User: What surface does this 83-residue minibinder cover on ClpS, the ATP-dependent Clp protease adaptor from Actinophytocola sp.?

Target: MNTTWRVVILDDHVNSYAVVVYLLQTLCGMTLEHAVRFANDVHHRGSADVAVFPAQEEAERLVVAFQRRGLHATARRG

Starting binder: MSARERIEKMQEEGIRFFEENYSSLPPEAAREFKLLFKILLEAGELYIREEEEGLEPIMDEEELKEFPKSILRYMREIVEKSR

Computed backbone of the complex, before any changes:
């Protein structure tokens, strides 16, 4: 377990807060309060980590799921 | 009933609650309260657009009914904590 893969959500100025909050709830299982706070964090910080996986392929699957819904996401080692 | 009329009914209580309470909140609470209201309105407009343009909806019927209620519940908590 020396390497993990982080899924990072990036602020993009295009997607509404409603879309971001909904996707966090449905794809990541966040409560509403958590999702609203997380979305606000992304807005103010430019990005935030939403999930961590031991394998790159797992992280990339979640990244693709976000990207198919139009949200900017990426996988970063670390 | 039109998509807009459906959304207006679902959001009615949240809109009234926002209008009644926003001006009385301290600045930090007001910012979060306004964000929740913006989210409520955005979800409604997204649904209306999806219905009118024949697009695949992001929220299903059950989610659409529950989302405004959850937003309102959180807005009520903000007001209660500010007392």
């Amino acid at each position: 377990m020396n390497t993990t893969w982080r899924v990072v959500i990036l602020d993009d100025h295009v997607n509404s807060y409603a879309v971001v909050v909904y996707l966090l709830q449905t794809l990541c299982g966040m409560t509403l309060e958590h999702a609203v706070r997380f979305a606000n964090d992304v807005h103010h910080r430019g990005s935030a980590d939403v999930a961590v996986f031991p394998a790159q392929e797992e992280a990339e699957r979640l990244v693709v799921a976000f990207q198919r819904r139009g949200l900017h996401a990426t996988a970063r080692r670390g | 009933m039109s998509a807009r009329e459906r959304i207006e009914k679902m959001q009615e209580e949240g809109i009234r609650f926002f209008e009644e309470n926003y001006s009385s909140l301290p600045p930090e609470a007001a910012r979060e309260f306004k964000l929740l209201f913006k989210i409520l309105l955005e979800a409604g407009e997204l649904y209306i657009r999806e219905e009118e343009e024949g697009l695949e909806p992001i929220m299903d019927e059950e989610e659409l009914k529950e989302f405004p209620k959850s937003i309102l519940r959180y807005m009520r908590e903000i007001v209660e904590k500010s007392r």

Advisor: It covers a largely helical patch of the target: Tyr17, Ala18, Val19, Val21, Tyr22, Leu32 and Val36, with polar Ser16, Glu33, Arg37 and Asn40 alongside. The binder reaches it with its second and third helices and the loop between them. All structures and binding effects here are computed, not measured.

User: What happens with Leu36Gln, Glu63Arg, Ser70Pro and Tyr74Phe in the binder?

Advisor: Predicted affinity falls sharply, and the mutant has no reliable pose. In the starting design, Leu36 packs against target Val36, Glu63 hydrogen-bonds to target Tyr22, and Tyr74 rests on target Glu33. Arginine may disrupt that bond, and proline at 70 may distort the third helix, but the effects cannot be separated.

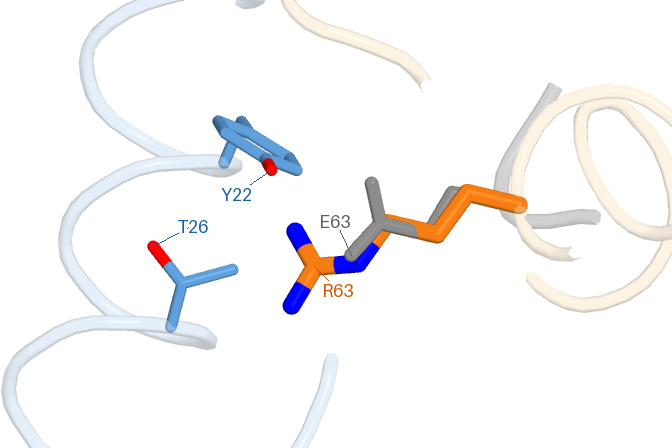
Glu63Arg near target Tyr22 and Thr26, overlaid on the earlier pose, with the old side chain gray, the new one orange and target residues blue. Only one of the repeated predictions is pictured each time, with dashes for its possible hydrogen bonds; the description keeps to bonds found in a majority of the models.

User: And Asp60Pro, Pro68Gly and Tyr74Leu?

Advisor: This mutant is a better predicted binder and becomes the best design so far. Leu74 keeps the tyrosine's contact with target Glu33 and adds target Leu32, a natural hydrophobic partner. In the loop, Pro60 grazes target Tyr22, where aspartate made no lasting contact, while position 68 stays off the interface. The added packing may help, though all three changes share the credit.

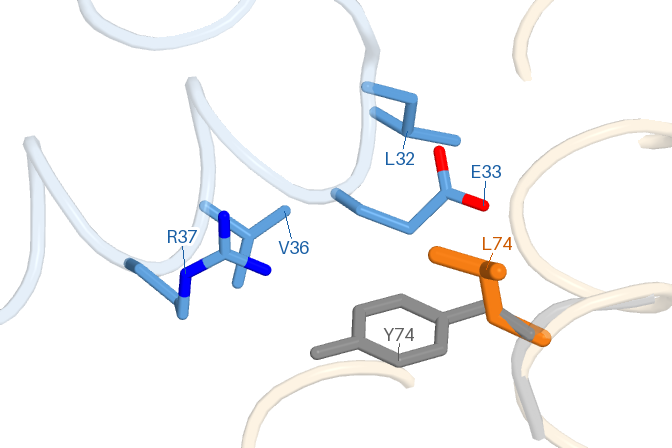
Tyr74Leu with target Leu32, Glu33, Val36 and Arg37.

User: How do Leu35Ile and Met59Thr fare on that design?

Advisor: They bring a large predicted loss, with no trustworthy placement. Leu35 in the second helix lies against target Tyr17 and Asn40, and Met59 in the loop against target Tyr22. Both replacements branch close to the backbone, which may keep them from filling the same spaces.

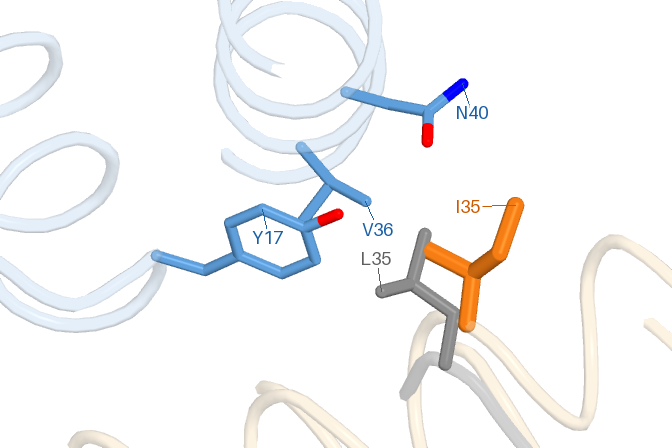
Leu35Ile beside target Tyr17, Val36 and Asn40.

User: What about Glu42Lys with Ala43Ser?

Advisor: The pair is computed to be strongly unfavorable, leaving the pose uncertain. Glu42, in the second helix, touches target Ser16 and hydrogen-bonds to the backbone of target Tyr17 and Ala18. A carboxylate can accept bonds from the exposed NH groups at the start of a helix, and lysine cannot. That is the likelier cause, since Ala43 only brushes target Ala18.

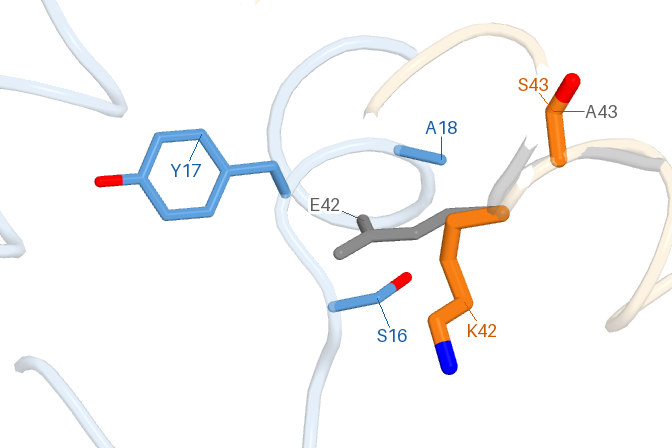
Glu42Lys and Ala43Ser near target Ser16, Tyr17 and Ala18, overlaid on the earlier pose.

User: What do Ile58Tyr and Ser70Gly do?

Advisor: Predicted affinity increases, making this the best design so far. Ile58 in the loop packs on target Val19 and Tyr22. Tyrosine keeps both, extends to target Leu23 and Arg69, and hydrogen-bonds to the Arg69 backbone. A long ring with a polar tip seems to suit this spot. Position 70 just skims target Leu32 either way, so the tyrosine is the more plausible contributor.

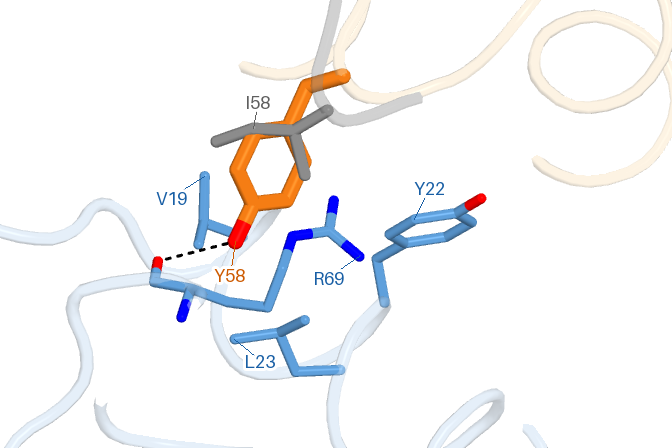
Ile58Tyr among target Val19, Tyr22, Leu23 and Arg69.

User: Suppose Glu42Lys, Glu63Lys and Leu74Lys come together?

Advisor: Predicted affinity decreases steeply, and no dependable pose emerges. The mutant gives up the glutamates that bond to the target's backbone and its Tyr22, and puts a charge where Leu74 meets target Leu32. Any attraction between lysine and nearby target Glu33 apparently cannot compensate.

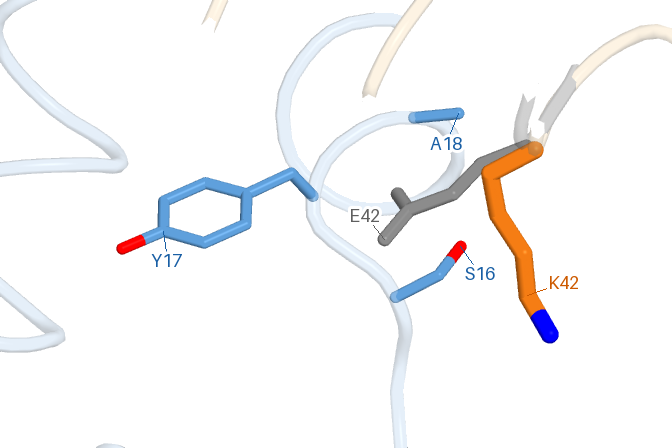
Glu42Lys near target Ser16, Tyr17 and Ala18, overlaid on the earlier pose.

User: And Leu35Lys, Ile39Lys and Glu63Asp?

Advisor: The result is a far poorer predicted binder, with no settled position on the target. Ile39 sits a helical turn from Leu35 and covers target Tyr17, Ala18 and Val36. Burying two lysines on that nonpolar surface is probably costly. Aspartate keeps the charge at 63 but may be too short to reach target Tyr22.

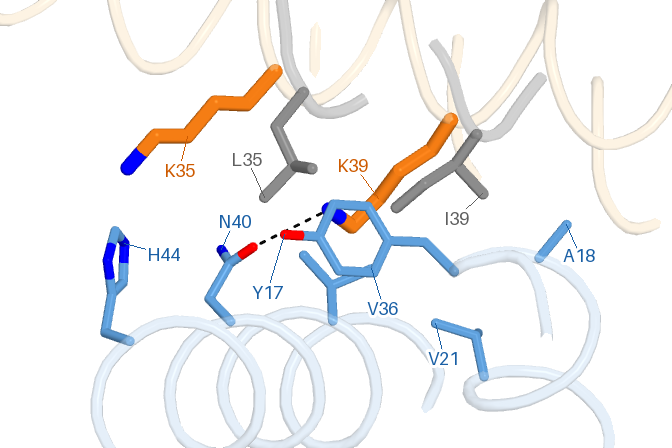
Ile39Lys and Leu35Lys with target Tyr17, Ala18, Val21, Val36, Asn40 and His44.

User: How about Leu35Ile, Glu42Arg, Phe67His and Ile71Lys?

Advisor: Again there is a large predicted loss and no credible pose. In the third helix, Phe67 packs on target Val21 and Leu32, and Ile71 also meets that leucine, so polar replacements probably fit badly. Arginine cannot accept Glu42's backbone bonds, and Leu35 is reshaped too, leaving several possible causes.

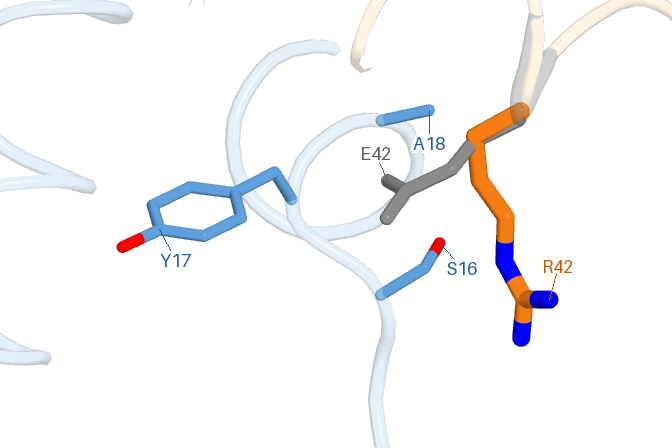
Glu42Arg near target Ser16, Tyr17 and Ala18, overlaid on the earlier pose.

User: What comes of Leu36Lys, Lys38Arg and Tyr58Ala?

Advisor: Predicted affinity falls, although the mutant still docks. Ala58 only grazes target Val19 and Tyr22, losing the tyrosine's reach to target Leu23 and Arg69. Lys36 makes scant contact with target Val36, and Arg38 loses the packing that Lys38 has on target Tyr17. Glu42 also drops its bond to target Ala18. The interface thins in several places, which probably explains the result.

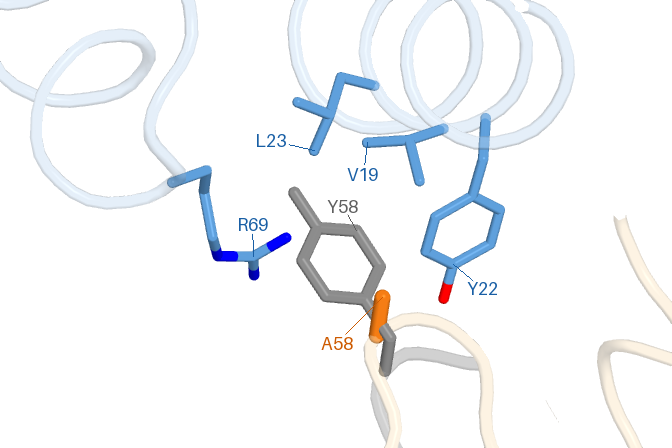
Tyr58Ala with target Val19, Tyr22, Leu23 and Arg69.

User: And Leu35Met, Lys38His and Ile71Tyr?

Advisor: These are computed to be highly unfavorable, and the binder cannot be placed with confidence. Leu35 and Lys38 both lean on target Tyr17, so two of its partners change shape at once. Tyrosine at 71 may also be too bulky against target Leu32.

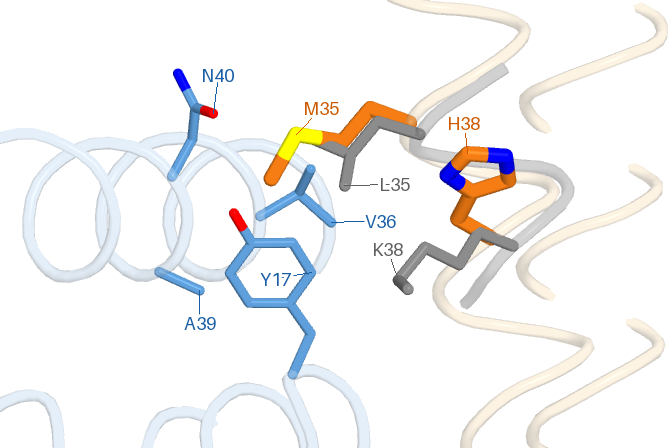
Leu35Met and Lys38His beside target Tyr17, Val36, Ala39 and Asn40.

User: What is the effect of Lys38Asn, Ile39Asn and Leu74Ile?

Advisor: Predicted affinity decreases greatly, with no reliable pose. Short, polar asparagines are poor substitutes for the carbon chains that Lys38 and Ile39 lay against target Tyr17, and they tend to weaken helices. Isoleucine at 74 may alter the fit to target Leu32, though its share is unknown.

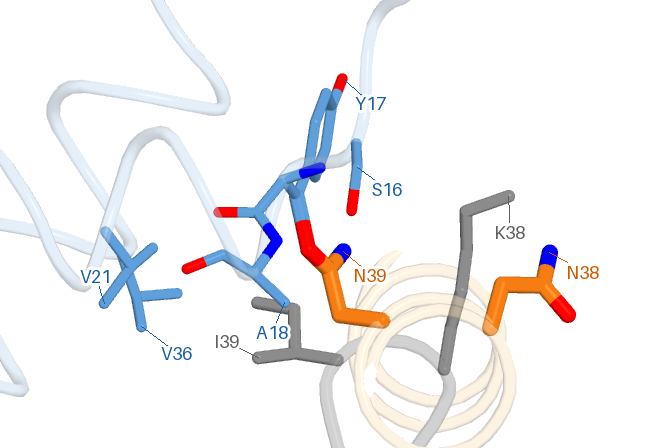
Ile39Asn and Lys38Asn with target Ser16, Tyr17, Ala18, Val21 and Val36.

User: What about Leu35Phe, Glu42Arg, Ala43Pro and Met59Lys?

Advisor: This is a much poorer predicted binder, and its placement is unresolved. Phenylalanine may crowd target Tyr17 and Asn40, arginine removes the carboxylate at 42, and proline may kink the second helix. Lysine also adds a charge where Met59 meets target Tyr22. Any of these could be responsible.

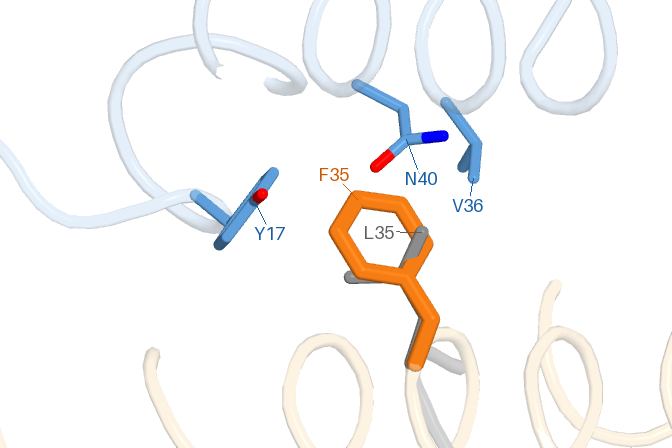
Leu35Phe near target Tyr17, Val36 and Asn40, overlaid on the earlier pose.

User: What does Phe37Leu do alone?

Advisor: It gives a predicted gain and becomes the best design so far. Neither side chain at this second-helix position touches the target steadily. Elsewhere, binder Glu32 gains a salt bridge to target Arg37, Tyr58's backbone bonds to target Arg69, and Phe67 picks up target Tyr22. The effect looks indirect, perhaps through repacking within the binder.

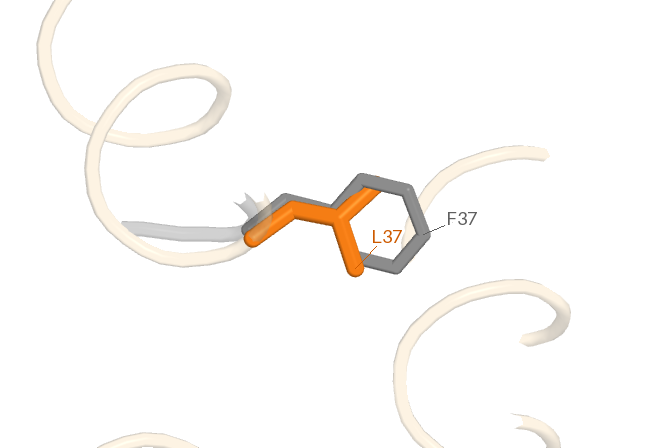
Phe37Leu, with no target residue near enough to be drawn.

User: And Gln11Lys, Glu32Leu, Leu36Val and Ile71Val?

Advisor: Predicted affinity rises, so this is now the best design so far. Binder Leu32 only brushes target Glu33, Val36 and Arg37, giving up the glutamate's salt bridge with Arg37 but also ending its likely repulsion from Glu33. Binder Val36 touches target Val36 more lightly than leucine does, Val71 keeps target Leu32, and position 11 in the first helix stays out of contact. Met59 gains target Ala18, while Phe67 loses target Leu32. These mixed contacts do not clearly explain the improvement.

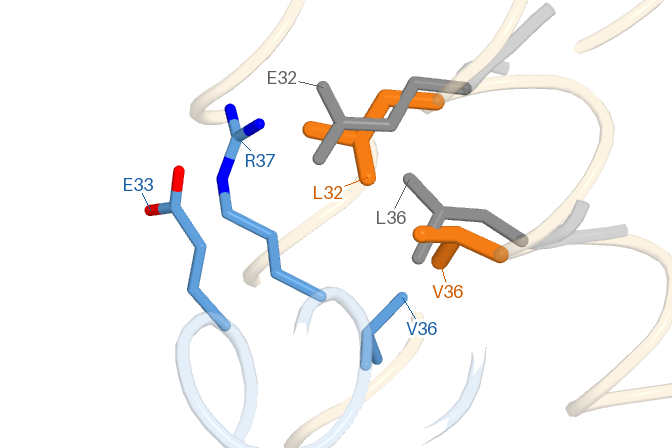
Glu32Leu and Leu36Val facing target Glu33, Val36 and Arg37.

User: How does Phe67Leu compare?

Advisor: It is computed to be unfavorable. Phenylalanine packs on target Val21 and Tyr22, whereas leucine merely skims target Gln25 and Leu32. Binder Val36 and Ile39 gain packing on target Val36 and Val21, respectively, without making up the difference. As the only change, it suggests that this site needs the ring's size or shape as well as hydrophobicity.

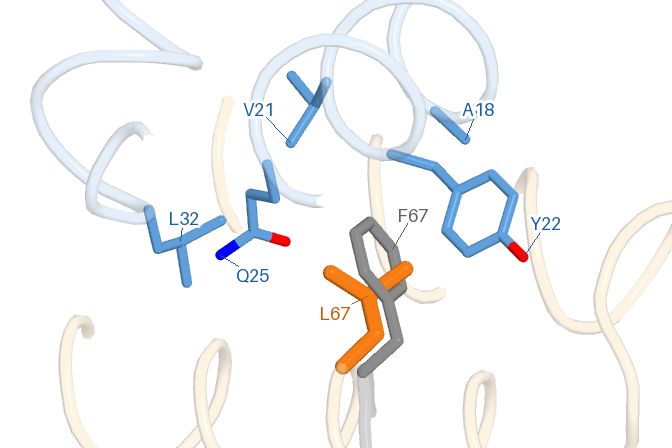
Phe67Leu with target Ala18, Val21, Tyr22, Gln25 and Leu32.

User: And Glu42Pro with Phe67Gln?

Advisor: Predicted affinity falls a long way, and no convincing pose remains. Proline cannot make Glu42's bonds to the target backbone and may bend the helix. Glutamine replaces the ring on target Val21 and Tyr22 with a polar group, so both changes probably hurt.

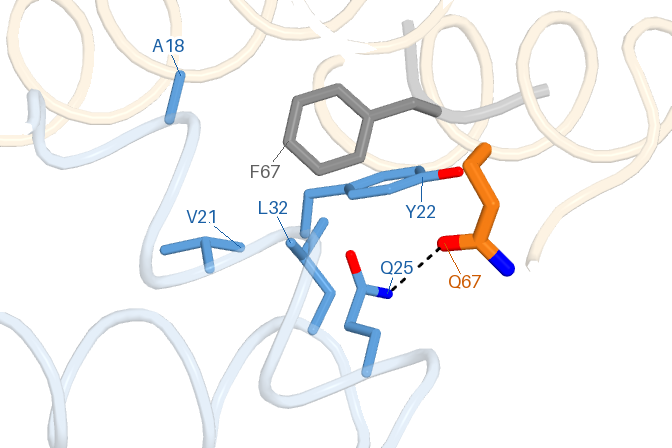
Phe67Gln with target Ala18, Val21, Tyr22, Gln25 and Leu32.

User: Which design comes out best overall?

Advisor: The one carrying Gln11Lys, Glu32Leu, Leu36Val, Phe37Leu, Ile58Tyr, Asp60Pro, Pro68Gly, Ser70Gly, Ile71Val and Tyr74Leu. It is a far better predicted binder than the start, with a confidently modelled interface that also includes a salt bridge from binder Lys81 to target Glu33.

Its sequence is: MSARERIEKMKEEGIRFFEENYSSLPPEAARLFKLVLKILLEAGELYIREEEEGLEPYMPEEELKEFGKGVLRLMREIVEKSR

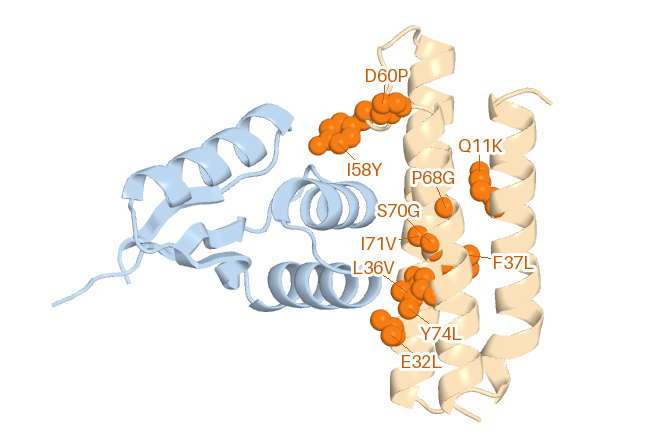
The whole final complex, with the target pale blue, the binder pale orange and side chains that differ from the start as orange spheres.

User: So what does this target want from a binder?

Advisor: The predictions favor a hydrophobic face with a few well-placed hydrogen bonds. On the second helix, Leu35 and Ile39 cover target Tyr17 and Val36, helped by Lys38's long chain on the tyrosine, while Glu42 accepts bonds from the target backbone. Around target Tyr22, they favor tyrosine at 58, methionine at 59, glutamate at 63 and phenylalanine at 67. Modest aliphatic side chains at 71 and 74 suit target Leu32.

They argue against charged or polar groups on the hydrophobic face, losing the carboxylate at 42, reshaping Leu35, shrinking the rings at 58 and 67, and adding prolines to the contacting helices. Most of this is inferred from combined changes. Only Phe37Leu and Phe67Leu stand alone, and they favor leucine at 37, away from the target, and keeping the ring at 67.